# Annotated substitutions in a minibinder against a DUF2147 protein

The target is a DUF2147 domain-containing protein from Alphaproteobacteria.

Target sequence: MILRAFRSACAALCLALGAISAAQAAEPTGTWLTQNGDAHIRIAKCGTGMCGTIVWLRDPVDPTTGEAPIDMRNPDPSKRGRKVMGLRIFAMTPDNNGAYSGPIYSTDDGNTYPAKITLRPDEYLEIQGCSGSVCGKELWRKVE

Starting binder sequence: MKVDLEEARRLVMDPEFKEFLREQGWEVTVSPENVEDVDPLDAYKVIRTPFGLEIVEEYRRYKQ

Backbone model:
């Protein structure tokens, strides 16, 4: 009878709604290996955005000092004593295109770049950073 | 080994270098695309930070 077919259709619709939620763009959270292999970056929600923090370094000891690497290239002299390990390098906000955008800090040169992160279907994370009219893109791979 | 500012400027404008990078999973773009020149410091900062000097050295060998 029509009433029993209706109950079965309601159950299917509920499952379809769950699948729609799962099909929404995956968030770029997790721990990511940088393209050159130098660091792991943990990306996690922070407010309405995404924050990236250095959580692993391939070279955890500076060979010239024998100490943990510090943020020595920072343009602010008062910040140069900060350890690279644990440093937040970005706090990005959602953009209108389903990605996250905002400045990213590089300990390699002490510069901050406008940047965009986009999760690819092949599970690489695209990081596009810019300085003036020049932009570079690299791929980060999920750790594990 | 180093990359100087003028070399960095030339490389980011060079279609062959851009294709070499793309084959490695990297990309460099200049915006707007029809710009005739770029600030050498901007080119240097981008090339140095994402790629390191080893990528430029690999390209130099590729060109030999």
């Amino acid at each position: 009878m029509i009433l029993r077919a209706f109950r079965s259709a309601c159950a299917a619709l509920c499952l379809a709604l769950g699948a729609i939620s799962a099909a929404q763009a995956a968030e770029p959270t997790g721990t990511w290996l940088t393209q050159n292999g130098d660091a792991h970056i943990r990306i996690a929600k922070c407010g309405t955005g995404m924050c990236g923090t250095i959580v692993w370094l391939r070279d955890p000891v500076d060979p010239t000092t024998g100490e943990a690497p510090i943020d020595m290239r920072n343009p602010d002299p008062s910040k140069r004593g900060r350890k690279v390990m644990g440093l937040r390098i970005f706090a990005m906000t959602p953009d209108n295109n389903g990605a996250y955008s905002g400045p990213i800090y590089s300990t390699d040169d002490g510069n901050t770049y406008p940047a965009k992160i986009t999760l690819r279907p092949d599970e690489y994370l695209e990081i596009q950073g810019c300085s003036g009219s020049v932009c570079g893109k690299e791929l980060w791979r999920k750790v594990e | 080994m180093k990359v100087d500012l003028e070399e960095a400027r030339r490389l980011v404008m060079d279609p062959e270098f851009k294709e070499f990078l793309r084959e490695q999973g990297w990309e460099v773009t200049v915006s707007p695309e029809n710009v005739e020149d770029v600030d050498p410091l901007d080119a240097y900062k981008v090339i140095r930070t994402p790629f390191g000097l080893e990528i430029v050295e690999e390209y130099r060998r590729y060109k030999q």

Every structure here is a computed model, and every change in binding is a structure prediction model's estimate of how well each variant engages the target, not a laboratory measurement.

## V12I + K45L

This variant carried V12I in the binder's first helix and K45L in its third. Annotation for V12I + K45L: predicted to be strongly affinity-reducing. In the working design, at this stage the starting binder, V12 packed against the target's V134 and K45 lay against the target's Y113. The model could not place the variant on the target with confidence, so there were no new contacts to compare. V12I is a mild change between nonpolar side chains, while K45L removed a positive charge, which may have mattered more, but the pair was never separated. The working design stayed as it was.

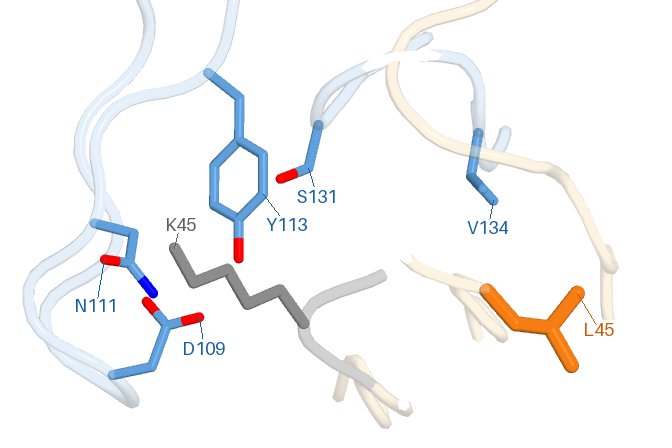
Close-up of K45L, with the old side chain in gray, the new one in orange and target residues including Y113, S131 and V134 in blue; the variant is laid onto the earlier design's pose. Here and below, any dashes link polar atoms that lie close in one sampled model; only those that persist from model to model count as bonds in the text.

## D42G

This variant carried one substitution, D42G, in the third helix. Relative to the working design, D42G was predicted to weaken the association with the target by a large margin. D42 had hydrogen-bonded to the target's S131 and packed against it. Glycine has no side chain with which to do either, which probably accounts for much of the loss. No reliable placement emerged for the variant, and D42 was kept.

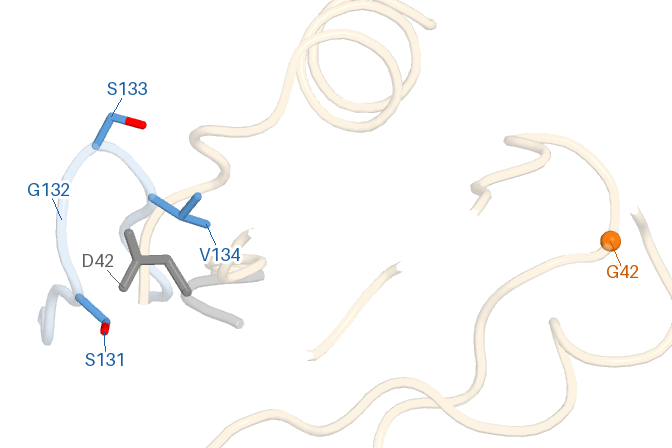
Close-up of D42G near target residues S131, G132, S133 and V134, laid onto the earlier design's pose.

## T29V + S31A

This variant carried T29V in the binder's first strand and S31A in the loop just after it. Introduced into the binder, the pair gave an affinity that was predicted to be severely compromised. In the working design, T29 and S31 paired backbone to backbone with the target's C135 and S133, extending a strand along the target's edge. Both substitutions removed a side-chain hydroxyl, yet the recorded bonds were made by the backbone, which valine and alanine also have. The contacts therefore do not explain the drop, and the variant had no trustworthy pose to consult. Both original residues stayed.

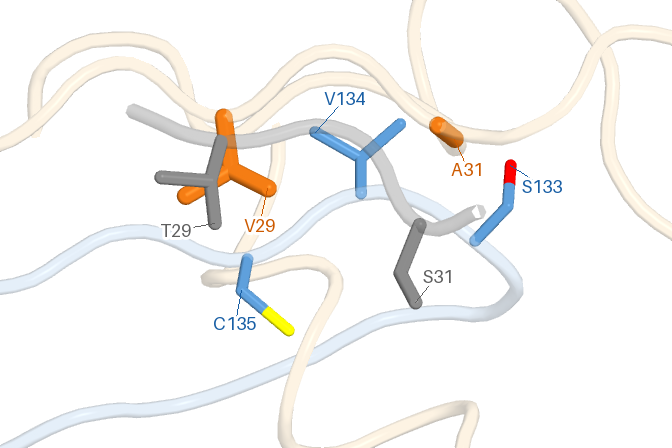
Close-up of T29V + S31A near target residues S133, V134 and C135, laid onto the earlier design's pose.

## G25I + F51E

This variant carried G25I in the loop before the first strand and F51E in the third helix. Annotation for G25I + F51E: predicted to be strongly affinity-reducing. G25 had only light contact with the target's Q35 and L139, and F51 had no consistent contact at all. The model lost confidence in how the variant docked. A bulky isoleucine in place of glycine may have crowded a tight spot, but F51E also swapped a nonpolar ring for a negative charge, and the two effects cannot be told apart. The working design was unchanged.

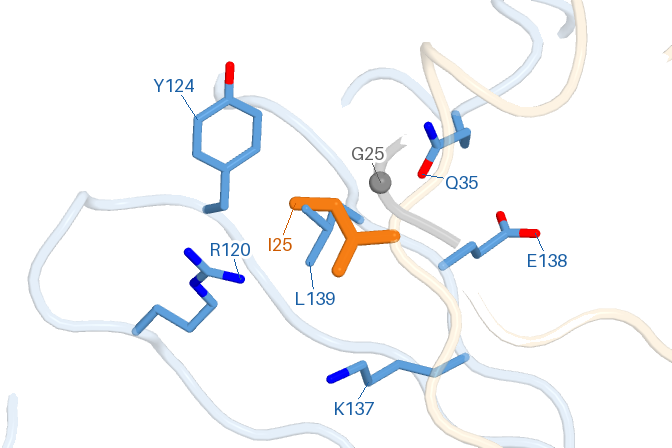
Close-up of G25I near target residues including Q35, K137, E138 and L139, laid onto the earlier design's pose.

## T29I + D42N

This variant carried T29I in the first strand and D42N in the third helix. Relative to the working design, T29I + D42N was predicted to weaken the association with the target greatly. T29 had contributed its backbone pairing with the target's C135, and D42 its hydrogen bond and packing at the target's S131. Asparagine is nearly the same size as aspartate but uncharged, so loss of the negative charge is one plausible cause. With T29I present as well, and no dependable pose, the blame could not be assigned. Neither substitution was carried forward.

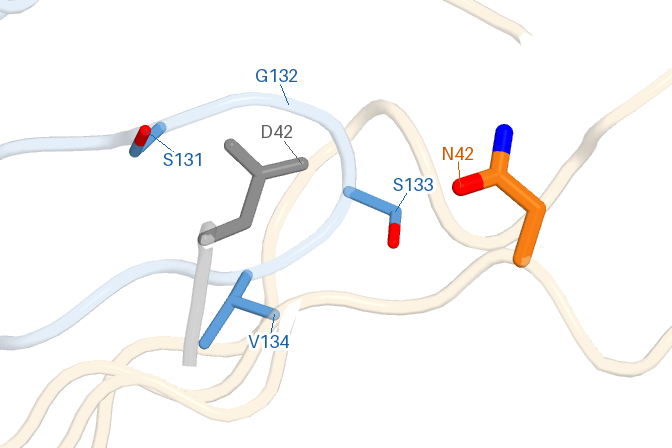
Close-up of D42N, from the T29I + D42N variant, near target residues S131, G132, S133 and V134, laid onto the earlier design's pose.

## Q24S + E27Q

This variant carried Q24S at the end of the second helix and E27Q in the first strand. Introduced into the binder, the pair gave an affinity that was predicted to be badly compromised. Q24 had used its backbone to hydrogen-bond to the target's Q35. E27 had done more: it paired backbone to backbone with the target's K137, packed on it and formed a salt bridge with it. Glutamine is uncharged and cannot keep that salt bridge, a likely contributor to the loss, though Q24S may have added to it. The variant could not be docked confidently, and the working design kept Q24 and E27.

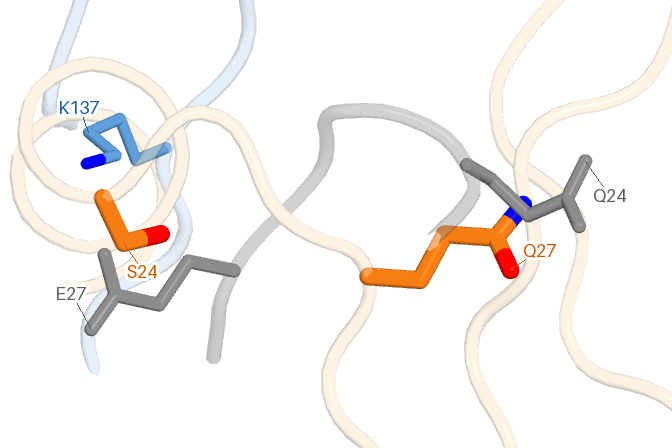
Close-up of Q24S + E27Q near target residue K137, laid onto the earlier design's pose.

## D42N

This variant carried D42N alone. Annotation for D42N: predicted to be strongly affinity-reducing. With no second substitution, the predicted loss belonged to this position. The aspartate's contact with the target's S131 was at stake, and again no firm pose was returned. Because asparagine resembles aspartate so closely in size, the result suggests that the negative charge itself matters here. It does not clear T29I, whose own effect remained unknown. D42 stayed.

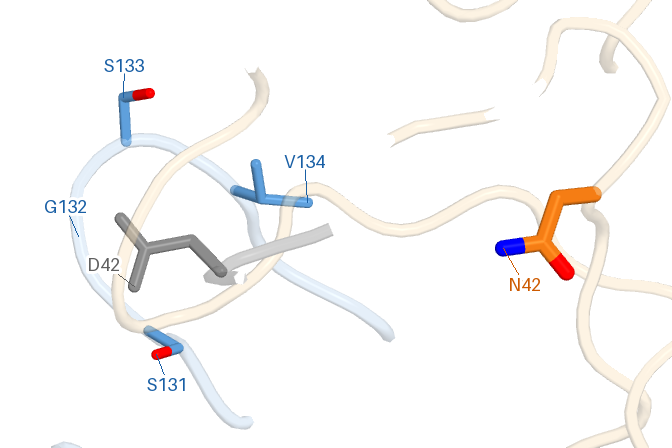
Close-up of D42N as a single substitution near target residues S131, G132, S133 and V134, laid onto the earlier design's pose.

## D42Q + F51K

This variant carried D42Q and F51K, both in the third helix. Relative to the working design, D42Q + F51K was predicted to weaken the association with the target, a plain loss rather than a drastic one. Glutamine, like asparagine, lacks the charge that D42 brought to the target's S131, which fits the drop. F51 still had no consistent target contact to lose, so the effect of placing a lysine there was unclear. The model gave no settled pose, and the working design was retained.

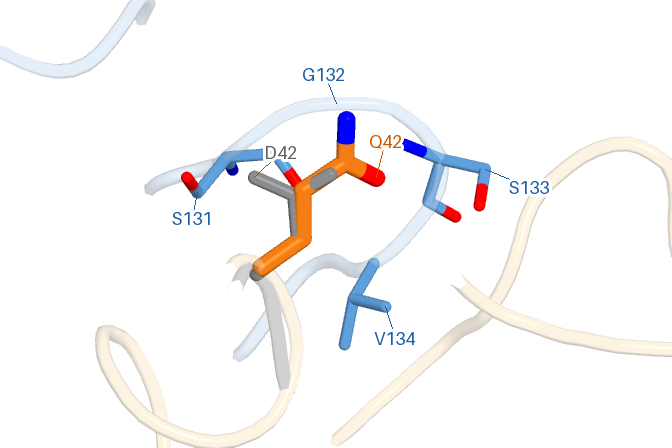
Close-up of D42Q near target residues S131, G132, S133 and V134, laid onto the earlier design's pose.

## A43V

This variant carried A43V in the third helix. Introduced into the binder, A43V gave an affinity that was predicted to be severely compromised. A43 had only grazed the target's V134. Valine is also nonpolar, so polarity is not the issue; its extra bulk may have been too much for the space, although the lack of a confident pose leaves that untested. The working design kept its alanine.

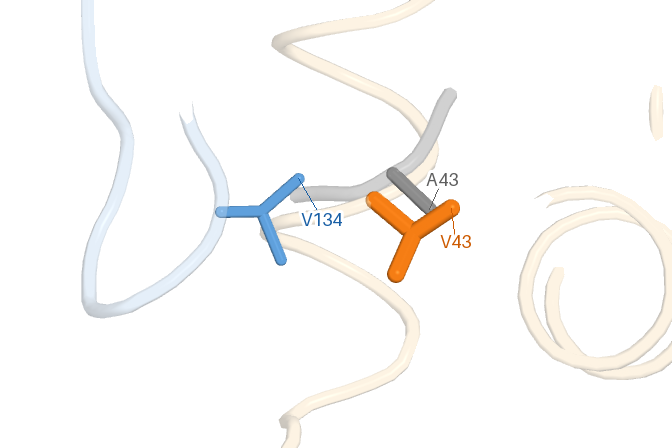
Close-up of A43V near target residue V134.

## W26R

This variant carried W26R in the loop leading into the first strand. Annotation for W26R: predicted to be strongly affinity-reducing. W26 had packed on the target's Q35 and E138. Arginine could in principle attract the negative charge of E138, but it gives up the broad aromatic surface, and that loss may have outweighed any gain. No reliable docking was found, and W26 remained.

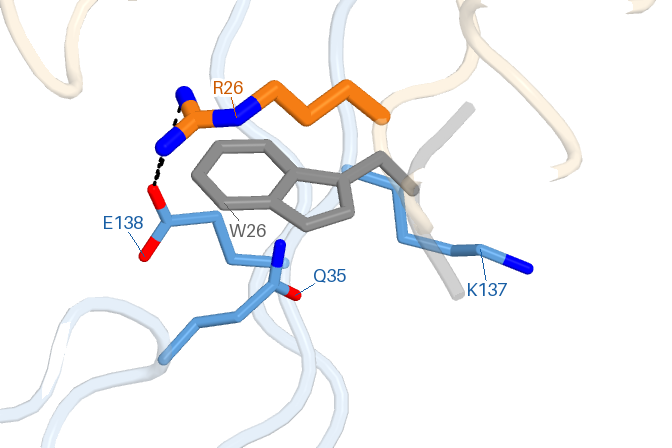
Close-up of W26R near target residues Q35, K137 and E138.

## Q24N + W26Y

This variant carried Q24N at the end of the second helix and W26Y in the loop beyond it. Relative to the working design, Q24N + W26Y was predicted to strengthen the association with the target by a large margin. The listed contacts hardly moved: N24 kept the backbone hydrogen bond to the target's Q35, Y26 still packed on Q35 and E138, and V38 lost its packing on V134. The contacts thus do not explain the size of the gain. Y26 did preserve an aromatic ring, which W26R had not. The two substitutions were not tested apart, and both were carried into the working design.

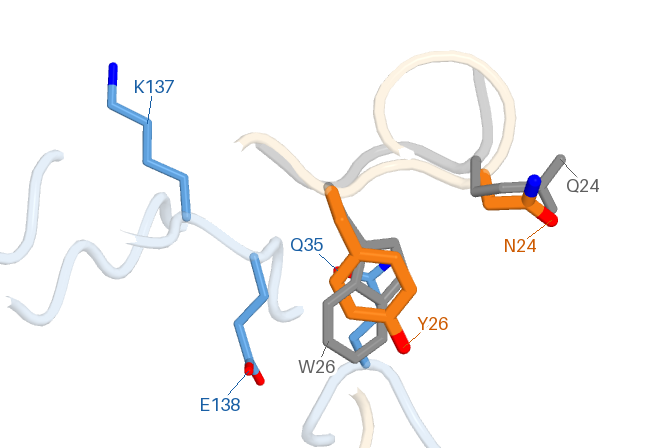
Close-up of Q24N + W26Y near target residues Q35, K137 and E138.

## D42E

This variant carried D42E, made on the updated working design. Introduced into the binder, D42E gave an affinity that was predicted to be compromised, plainly though not drastically. D42 now touched the target's V134 as well as S131. E42 packed on S131, G132 and V134 and hydrogen-bonded to S133, including its backbone, but no longer showed the hydrogen bond to S131. More contacts did not mean a better prediction. Glutamate keeps the charge but is longer, so this site may favor aspartate's shorter reach. D42 was kept.

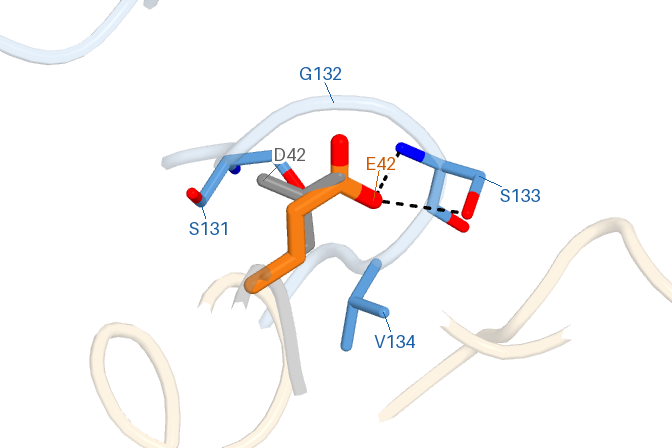
Close-up of D42E near target residues S131, G132, S133 and V134.

## V46E + F51Y

This variant carried V46E and F51Y, both in the third helix. Annotation for V46E + F51Y: predicted to be strongly affinity-reducing. V46 had packed against the target's V134, and F51 now packed against the target's N36. V46E put a negative charge where two nonpolar side chains had met, a likely source of trouble, while F51Y was the gentler change. The model had no confident pose for the combination, so their shares remain unresolved. The working design did not change.

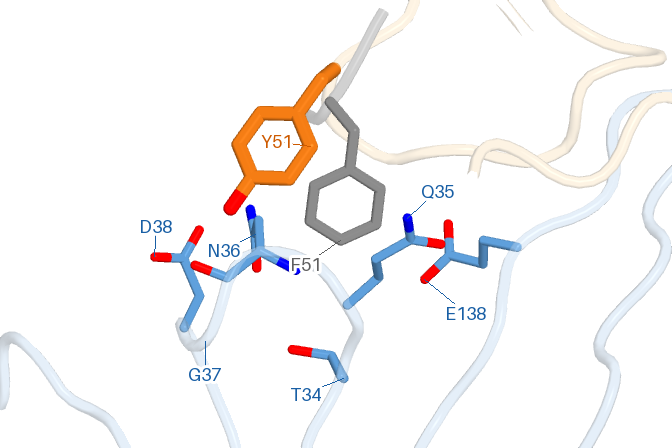
Close-up of F51Y near target residues including Q35, N36 and E138, laid onto the earlier design's pose.

## K45R + T49V

This variant carried K45R and T49V, one helical turn apart in the third helix. Relative to the working design, K45R + T49V was predicted to strengthen the association with the target, a plain gain. R45 kept the packing that K45 had made on the target's Y113 and S131. T49 had made no consistent contact, whereas V49 packed on Y113. Nearby, the side chain of R48 gained a hydrogen bond to the backbone of D108. The new nonpolar contact at V49 may have helped, but the pair was not separated. Both substitutions were carried forward.

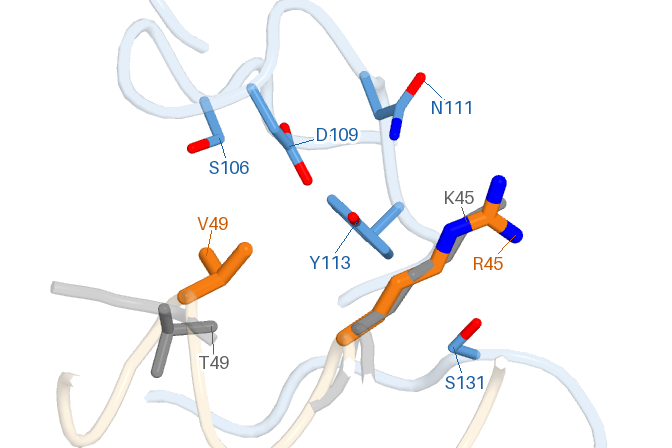
Close-up of K45R + T49V near target residues S106, D109, N111, Y113 and S131.

## R45P + F51R

This variant carried R45P and F51R, both in the third helix. Introduced into the binder, the pair gave an affinity that was predicted to be severely compromised. R45 had packed on the target's Y113 and S131, and F51 on the target's G136. Proline fits poorly within a helix, so R45P may have disturbed the binder's own shape as well as removing a contact. F51R also replaced a nonpolar ring with a charge, and no trustworthy pose was available to weigh the two. The working design kept R45 and F51.

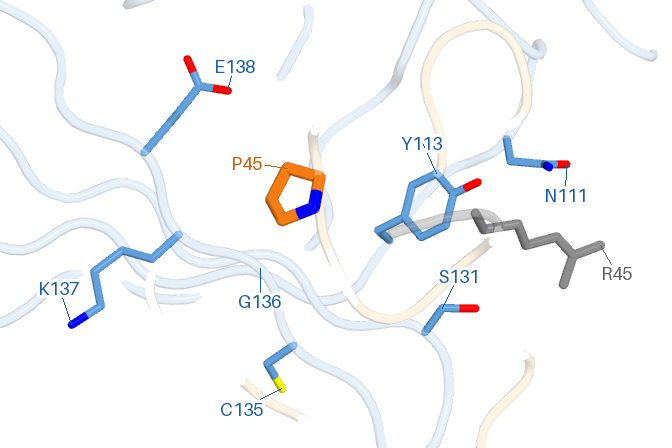
Close-up of R45P near target residues including Y113, S131 and G136, laid onto the earlier design's pose.

## S31I + V38S

This variant carried S31I in the loop after the first strand and V38S in the loop before the third helix. Annotation for S31I + V38S: predicted to be strongly affinity-reducing. S31 had paired backbone to backbone with the target's S133, while V38 only skimmed V134. Isoleucine still has the backbone groups for that pairing, so the earlier contacts do not explain the fall, and the model offered no firm new pose. Its bulk beside the strand is one possible cause. The working design was unchanged.

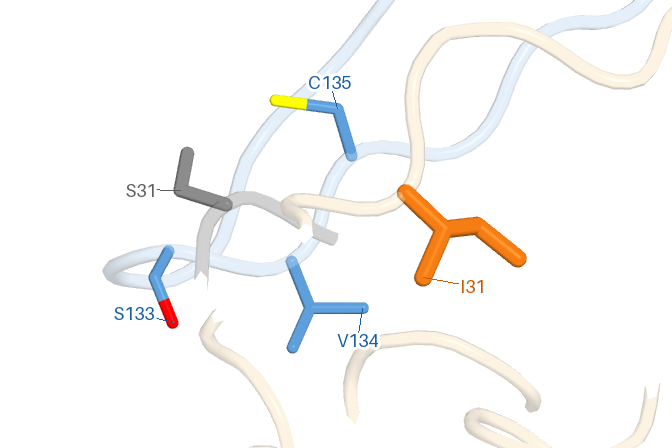
Close-up of S31I near target residues S133, V134 and C135, laid onto the earlier design's pose.

## V28W + F51H

This variant carried V28W in the first strand and F51H in the third helix. Relative to the working design, V28W + F51H was predicted to weaken the association with the target greatly. V28 had lightly touched V134, C135 and G136; W28 only grazed K137. H51 lost the packing that F51 had made on G136. Losses spread further: N24 no longer bonded to Q35, and R48 no longer reached the backbone of D108. A large ring at position 28 may have pushed the binder out of place, though F51H could have contributed. V28 and F51 stayed.

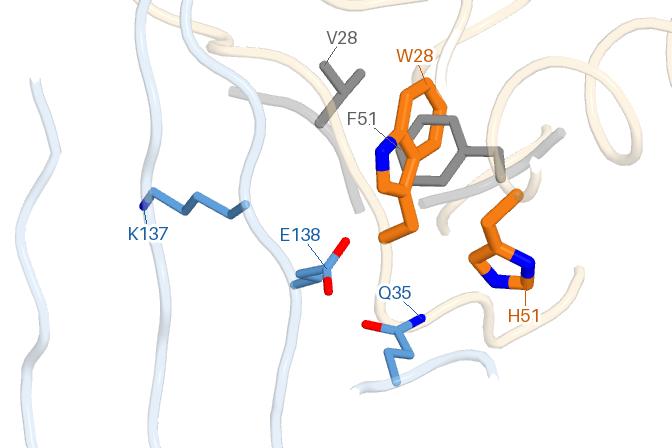
Close-up of V28W + F51H near target residues Q35, K137 and E138, with the old binder laid onto the new pose.

## P50F

This variant carried P50F in the third helix. Introduced into the binder, P50F gave an affinity that was predicted to be greatly improved. P50 had made only slight contact with the target's E138. F50 packed instead on the target's Y113 and G129, and neighboring V49 gained packing on S106. A large nonpolar ring beside the aromatic Y113 is a reasonable explanation, and no second substitution shared the credit. P50F was carried into the working design.

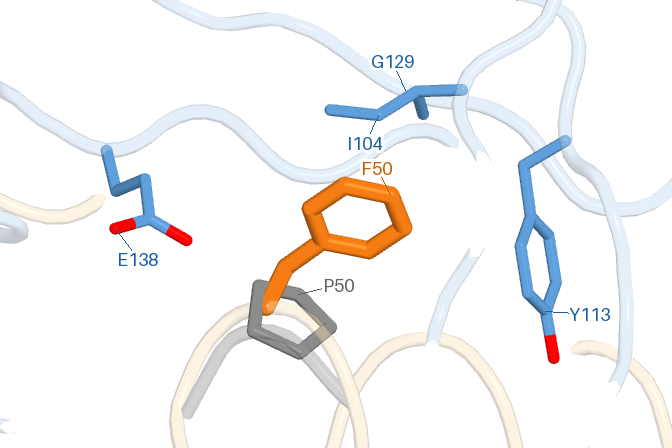
Close-up of P50F near target residues I104, Y113, G129 and E138.

## The final design

The best design overall was the one reached with P50F. It differed from the starting binder by Q24N, W26Y, K45R, T49V and P50F, and its predicted affinity was far better than the starting binder's.

Final binder sequence: MKVDLEEARRLVMDPEFKEFLRENGYEVTVSPENVEDVDPLDAYRVIRVFFGLEIVEEYRRYKQ

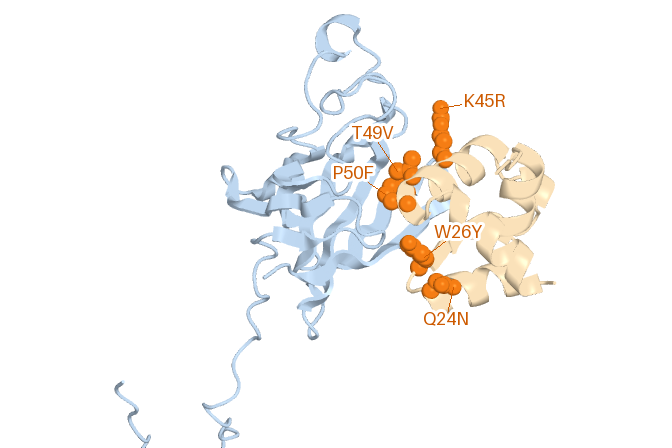
The whole final complex, with the target in pale blue, the binder in pale orange and the side chains that differ from the start as orange spheres.

## What this target wants from a binder

The predictions favor a binder that pairs a strand with the target's edge and lays a helix beside it. In the final model, binder residues E27, T29 and S31 pair through their backbones with target residues K137, C135 and S133. Position 27 also favors a negative charge, which forms a salt bridge with K137. T29 and S31 are best left alone: every variant that changed them was predicted to be worse, though always with another substitution present.

Just before the strand, position 26 favors an aromatic side chain against the target's Q35 and E138. Tyrosine did well there alongside Q24N, while arginine did poorly on its own.

On the third helix, position 42 gives the clearest lesson. Glycine and asparagine alone were predicted to cost a great deal, and glutamate alone a plain amount, so the predictions favor aspartate specifically, with both its charge and its length. Position 45 seems to favor a long, positively charged side chain beside Y113; leucine and proline went with large predicted losses, though each had a partner. Positions 49 and 50 favor nonpolar side chains that gather around Y113. The case for phenylalanine at 50 is firm within the model because it was tested alone, while that for valine at 49 is shared with K45R.

Position 46 favors a nonpolar residue against V134, and position 51 is safest as phenylalanine. Both lessons are tentative, since no substitution at either was tested alone.

What to avoid, on these predictions, is extra bulk at A43, charge placed against V134, and proline at position 45. One loose end remains: R48 bonds to the backbone of D108 but also sits near the target's R73, a like charge, and no variant tested whether another residue would serve better there.